Q: The target is a stress-response A/B barrel domain-containing protein from leotiomyceta: MDLTASKNFIVDVNNHPQKTCERMLALKDKCVHHTSKQPYIKSTSGGKDNSPEGIQSGMTHAFIVEFESAADRDYYVQSDPSHLAFVKTLDGLVEKVQVIDFTDGVL

The starting design is a 68-residue minibinder: NEEEEFEGLTVIAELREEEDENGRRRRTLTLAYMPEYDVFILFLEDGDGNLLRAKAIDREELPAFLAQ

Computed backbone of the complex, before any changes:
């Protein structure tokens, strides 16, 4: 069983980042496979940066979404209507998004 | 269509249904609306109801898209 974790960074939302962050975290409950209607996101976590190291490069928030498989991650990215709608709402609300996907232990 | 009442998704219309030479449903293109996000979703399904493709469309884009 392949396990894939994704990191998503939201850089600066204009004046009201709370709603965007809440929507990002809500995807765990809203994202389901189209036919089965079953949730497939293993876990979601994230929040506002509080690192004292000073090397955040302007990033303000970080989120991690975990999947049971690469296939679930691919569906999330390419097809899931809730995720696609969320991404659409980001137009004009965030300055920058960076994504890094990885499999735990694969270096 | 009638099962799309979860997660705030509302089916608006079936825009196109393609059939094979035996009259069996092959592909269906559906327009839906997600009021929570004020975003429209076009989704294409095969004859078994599997999602082949989806696209999010904001309200501003919709008239031009539908005019095609």
């Amino acid at each position: 069983m392949d396990l894939t974790a994704s990191k998503n960074f939201i850089v600066d939302v204009n004046n009201h980042p709370q709603k965007t962050c809440e929507r990002m975290l809500a995807l765990k409950d809203k994202c389901v496979h189209h036919t089965s209607k079953q949730p497939y996101i293993k876990s979601t976590s994230g929040g506002k940066d509080n690192s004292p190291e000073g090397i955040q490069s302007g990033m303000t928030h970080a989120f991690i979404v975990e999947f049971e498989s690469a296939a679930d991650r691919d569906y999330y990215v390419q097809s899931d209507p809730s995720h696609l709608a969320f991404v659409k709402t980001l137009d004009g609300l965030v300055e920058k998004v960076q994504v890094i996907d990885f499999t735990d232990g694969v270096l | 269509n009638e099962e799309e009442e979860f997660e705030g998704l509302t089916v608006i219309a079936e825009l196109r249904e393609e059939e094979d030479e035996n009259g069996r449903r092959r592909r269906t293109l559906t327009l839906a609306y997600m009021p929570e996000y004020d975003v429209f979703i076009l989704f294409l399904e095969d004859g078994d109801g599997n999602l082949l493709r989806a696209k999010a469309i904001d309200r501003e884009e919709l008239p031009a898209f539908l005019a095609q």

How does it sit on the target?

A: All structures and binding effects here are computed, not measured. The binder's strands lay Met34, Val39, Ile41, Ala54 and Ala56 against the target's mostly helical stretch from Ser79 to Lys88. Binder Tyr37 rests on target Arg23, Ala85, Phe86 and Thr89, while binder Phe43, Glu45 and Leu51 meet the target's loop residue His34. Binder Glu36 and Glu61 form salt bridges with target Lys30 and Lys88, respectively.

Q: Call the best design so far the parent. The first step is Glu2Asn/Glu36Asp, both in binder loops. Glu2 has no stable contact; Glu36 pairs with target Lys30 and makes a backbone hydrogen bond to target Arg23. Does binding go down?

A: No, it is predicted to stay level, so the parent stays. Asp36 keeps both interactions, suggesting that a shorter acid suffices.

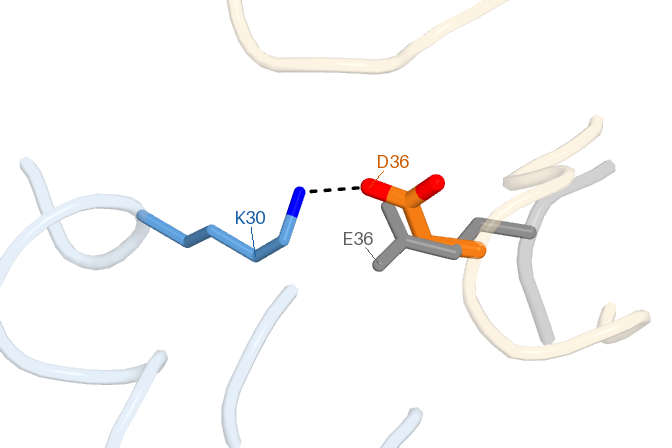
Glu36Asp beside target Lys30, with the old side chain gray, the new one orange and target residues blue. Dashes in these pictures mark polar contacts in a single prediction; the discussion ignores those that don't recur across predictions.

Q: Tyr37 lies against target Arg23, Ala85, Phe86 and Thr89, and Glu61, in helix 2, pairs with target Lys88. Does Tyr37Gln/Glu61Ala improve complementarity?

A: No, predicted binding worsens, and no reliable pose emerges. Losing the ring's packing, the salt bridge or both could be responsible.

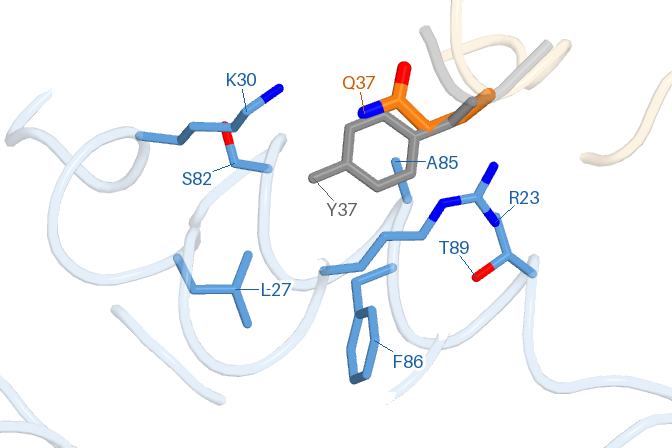
Tyr37Gln among target Arg23, Ala85, Phe86 and Thr89.

Q: Glu7, in helix 1, grazes target Lys30, and loop residue Asp58 leans on target Lys88. Tell me whether Glu7Ala/Asp58Thr affects binding.

A: It doesn't appear to in the model, and the parent stands. Ala7 skims target Lys30, Val32 and Ser82, and Thr58 still meets target Lys88, so neither acid seems essential.

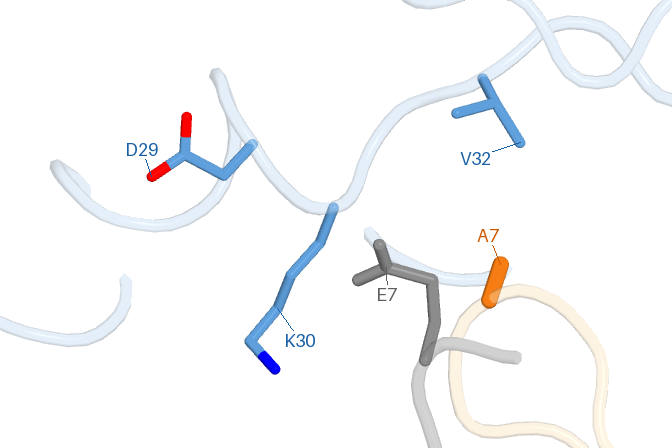
Glu7Ala near target Asp29, Lys30 and Val32.

Q: Glu36Val/Val39Lys replaces the partner of target Lys30 and a strand 3 residue touching target Ala85 and Lys88. What would you anticipate?

A: A large predicted decline, with no trustworthy pose. Valine cannot form the salt bridge, and Lys39 may be repelled by target Lys88, but their effects cannot be separated.

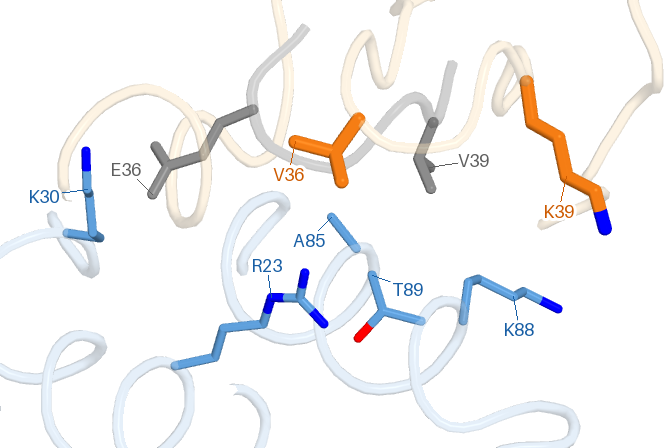
Glu36Val/Val39Lys with target Arg23, Lys30, Ala85 and Lys88.

Q: In helix 1, Phe6 touches target Val32 and Lys37, while Glu3, like loop residue Asn22, has no lasting contact. Rate Glu3Phe/Phe6Glu/Asn22Asp as positive, negative or null for affinity.

A: Most likely null, as modelled, so none is kept. Phe3 reaches target His34, while Glu6 holds only target Lys37; gain and loss may cancel.

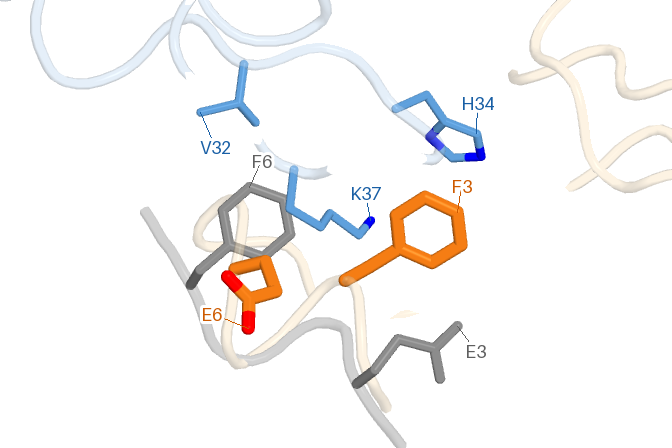
Glu3Phe/Phe6Glu with target Val32, His34 and Lys37.

Q: Neither Glu2 nor Glu3 steadily touches the target. Does Glu2Asn/Glu3Phe weaken or strengthen binding?

A: It strengthens predicted binding and becomes the parent. Both new residues settle against target His34, and Asn2 makes a backbone hydrogen bond to target Lys37. Target His34 also gains a backbone hydrogen bond from binder Gly49, while losing its contact with binder Phe43 and its bond to binder Glu45. Covering this loop probably helps, though neither change is tested alone.

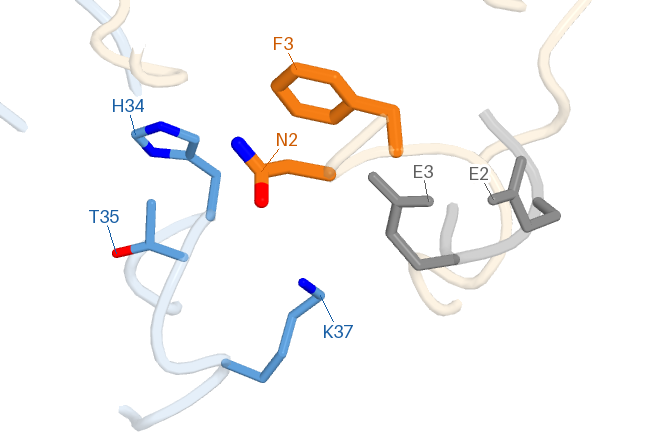
Glu2Asn/Glu3Phe by target His34, Thr35 and Lys37, with the old binder laid onto the new pose.

Q: Loop residue Leu9 touches target Pro81, and Val39 touches target Ala85 and Lys88. After Leu9Tyr/Val39Met, does binding go down?

A: Yes, it is predicted to fall sharply. Met39 keeps the same partners, but Tyr9 leaves target Pro81 and only brushes target His34 and Lys37. Asn2 and Phe3 lose their hold on that loop, perhaps displaced by the bulky tyrosine.

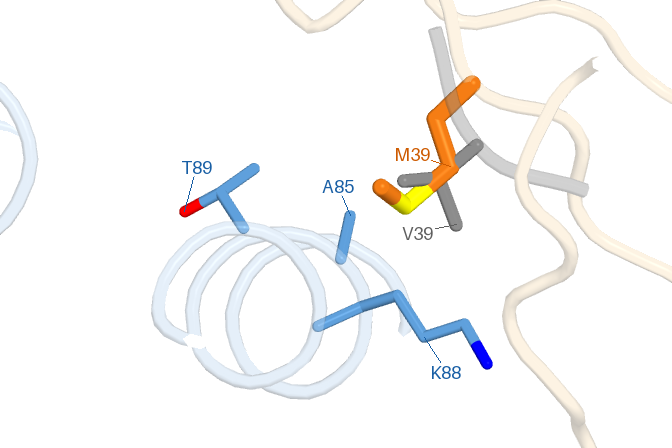
Val39Met with target Ala85, Lys88 and Thr89.

Q: Glu36 pairs with target Lys30, Lys55 on strand 4 grazes target Leu84, and Asp58 touches target Lys88 close to target Asp91. Does Glu36Asp/Lys55Gln/Asp58Ser improve complementarity?

A: Yes, computed binding improves, and all three carry forward. Asp36 and Gln55 keep their predecessors' contacts, and Ser58 just reaches target Lys88. Less repulsion from target Asp91 may help, although removing the same acid in Glu7Ala/Asp58Thr does nothing for the starting design.

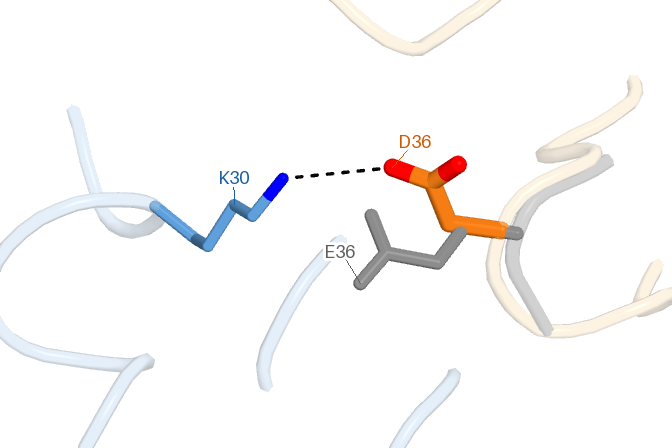
Glu36Asp next to target Lys30.

Q: Phe6 now rests on target Val32, His34 and Pro81, and Glu7 has no stable contact. Does Phe6Glu/Glu7Ala affect binding?

A: It seems to: predicted binding improves, giving a new parent. Glu6 keeps target Val32, Ala7 skims target Ser82, and Phe3 gains target His33, while Asn2 lets go of the loop. Both changes appear in earlier neutral steps, so the benefit probably depends on their surroundings.

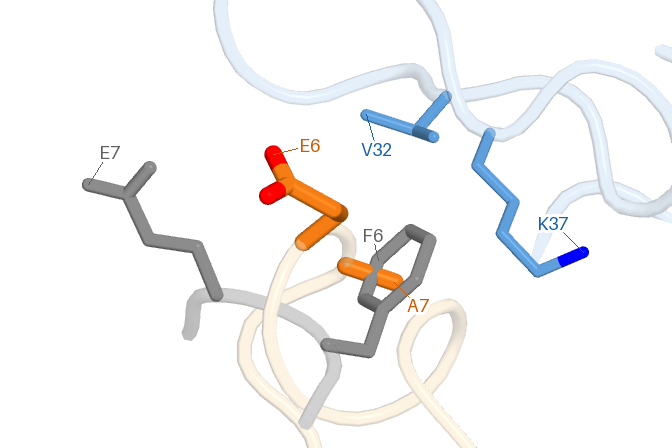
Phe6Glu/Glu7Ala near target Val32 and Lys37, with the old binder laid onto the new pose.

Q: Ile41, on strand 3, sits against target Pro81. What would you anticipate from Ile41Leu?

A: A decline in modelled binding. Leu41 still meets that proline, but binder Leu9 no longer does. The different branching may disturb the local packing.

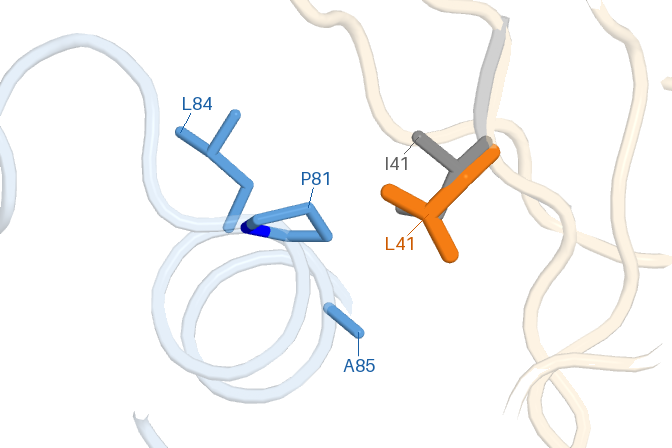
Ile41Leu with target Pro81, Leu84 and Ala85.

Q: Ile41Tyr changes that same contact with target Pro81. Is it positive, negative or null for affinity?

A: Positive, most likely, and on that prediction it joins the parent. Tyr41 lies against target Pro81 and hydrogen-bonds to the backbone of target Ser79, while binder Met34 gains target Ala85. The ring probably preserves the packing while its hydroxyl adds a bond that neither isoleucine nor leucine offers.

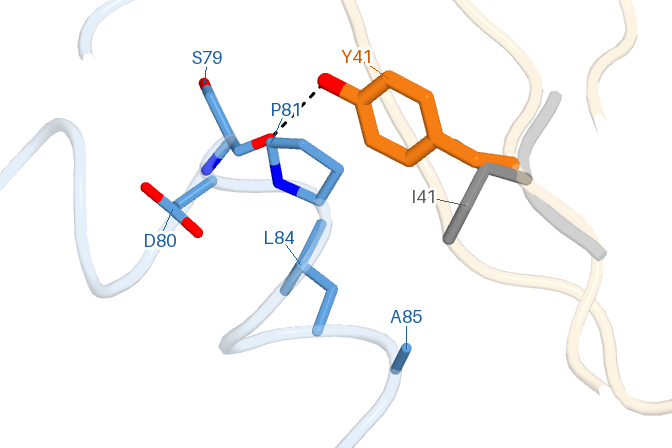
Ile41Tyr with target Ser79, Asp80, Pro81, Leu84 and Ala85.

Q: Glu6 touches target Val32, and Ser58 grazes target Lys88. Does Glu6Asp/Ser58Pro weaken or strengthen binding?

A: It weakens predicted binding. Asp6 keeps its contact and Pro58 presses on target Lys88, but that lysine loses its packing with binder Val39 and its salt bridge with binder Glu61. The rigid proline may reshape the binder's loop.

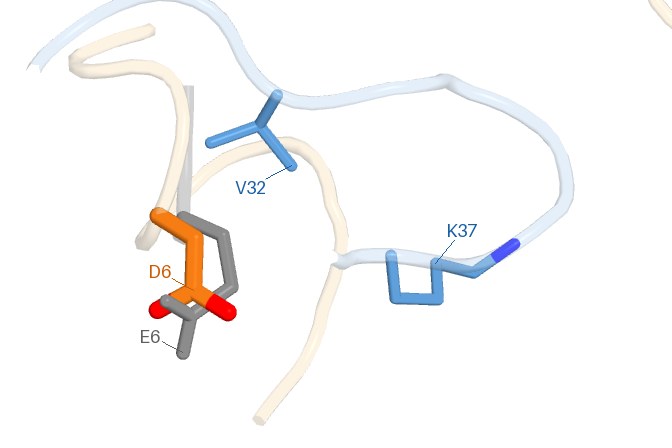
Glu6Asp beside target Val32 and Lys37.

Q: Leu9 now only brushes target Pro81. After Leu9Lys, does binding go down?

A: Yes, it goes down in the model. Lys9 lies near target Lys37, and binder Phe3 loses target His33, His34 and Pro81. Repulsion between the lysines plausibly shifts helix 1.

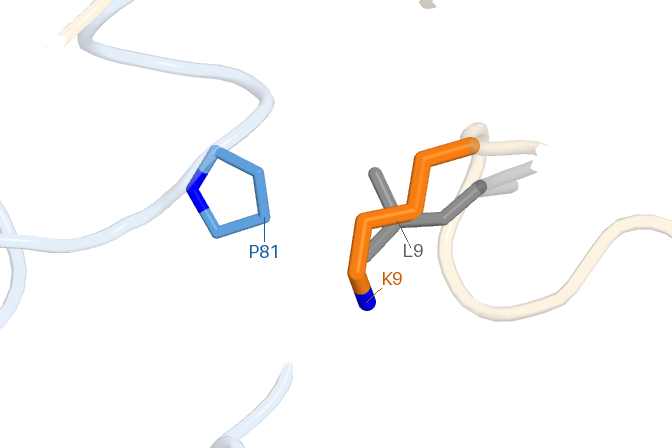
Leu9Lys near target Pro81.

Q: Asp36 bonds to target Arg23 and Lys30, Glu45 on strand 3 again hydrogen-bonds to target His34, and loop residue Leu51 touches target His34 and Tyr75. Does Asp36Tyr/Glu45Asp/Leu51Lys improve complementarity?

A: No, predicted binding worsens greatly. Tyr36 rests on the same partners without the hydrogen bond or salt bridge, and Asp45 and Lys51 make no lasting contact. Any of these losses could contribute.

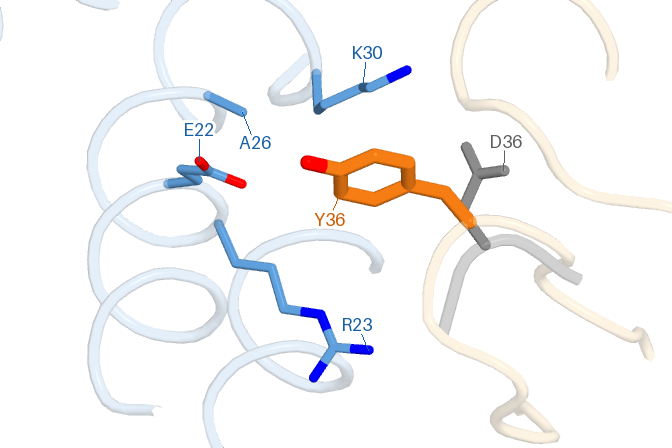
Asp36Tyr with target Glu22, Arg23, Ala26 and Lys30.

Q: On strand 4, Ala56 sits against target Leu84 and Lys88, and Ile57 skims that lysine. Tell me whether Ala56Glu/Ile57Leu affects binding.

A: It seems to: computed binding is far weaker, with no dependable pose. Glutamate may be too large and polar for alanine's place, though Leu57 could share the blame.

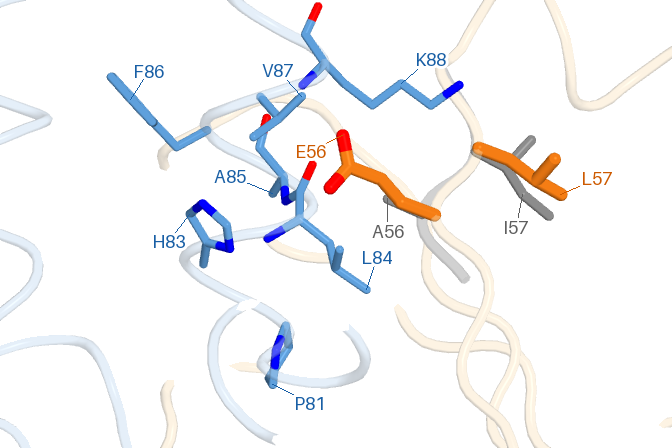
Ala56Glu/Ile57Leu near target Leu84 and Lys88, with the variant laid onto the parent's pose.

Q: Phe3 covers target His33, His34 and Pro81, Asp36 bonds to target Arg23 and Lys30, and Tyr41 engages target Ser79 and Pro81. What would you anticipate from Phe3Glu/Asp36Glu/Tyr41Ile?

A: A steep predicted decline. Glu36 keeps both bonds, but Glu3 has no stable contact, and Ile41 lacks the bond to target Ser79. The earlier single change implicates the loss of Tyr41, and losing Phe3 probably adds to the cost.

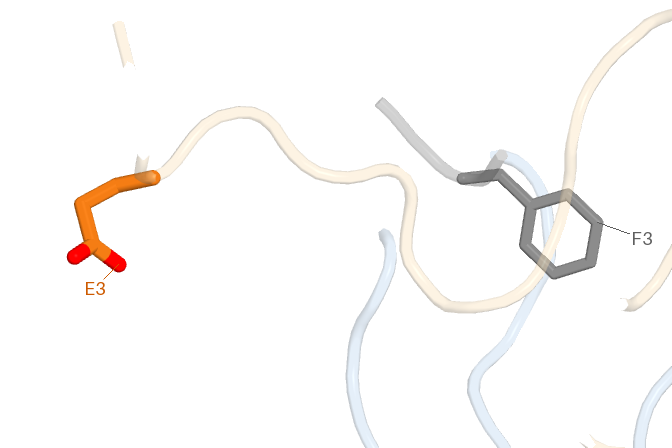
Phe3Glu, with the old binder laid onto the new pose and no target residue close enough to draw.

Q: Which design is best overall?

A: The one carrying Glu2Asn/Glu3Phe/Phe6Glu/Glu7Ala/Glu36Asp/Ile41Tyr/Lys55Gln/Asp58Ser. It has a confidently modelled interface and is predicted to bind far better than the start: NNFEEEAGLTVIAELREEEDENGRRRRTLTLAYMPDYDVFYLFLEDGDGNLLRAQAISREELPAFLAQ

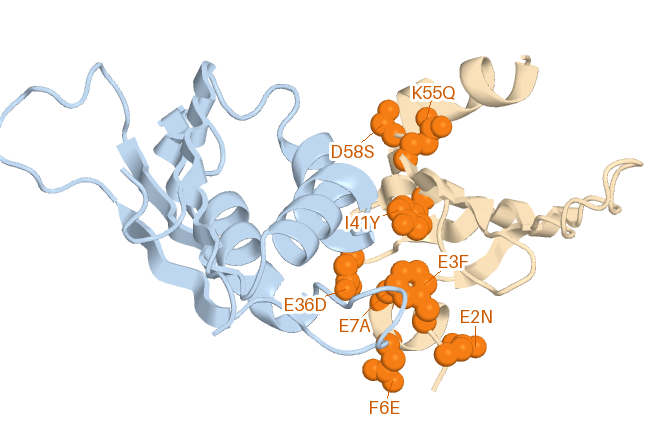
The final complex, with the target pale blue, the binder pale orange and side chains that differ from the start as orange spheres.

Q: What does this target want from a binder?

A: The predictions favor tyrosine at binder position 41, covering target Pro81 and bonding to the backbone of target Ser79; this is the only gain traced to a single change. Combined changes point to phenylalanine at 3 against target His33 and His34, and either acid at 36 facing target Lys30. They also support keeping binder Tyr37, Val39 and Ala56 on the target's helix, binder Glu45 and Leu51 at target His34, and binder Glu61 opposite target Lys88.

The predictions disfavor leucine at binder position 41 and lysine at 9. Less certainly, since these come with other changes, they argue against tyrosine at 9, an uncharged residue at 36, lysine at 39 or 51, glutamate at 56 and proline at 58.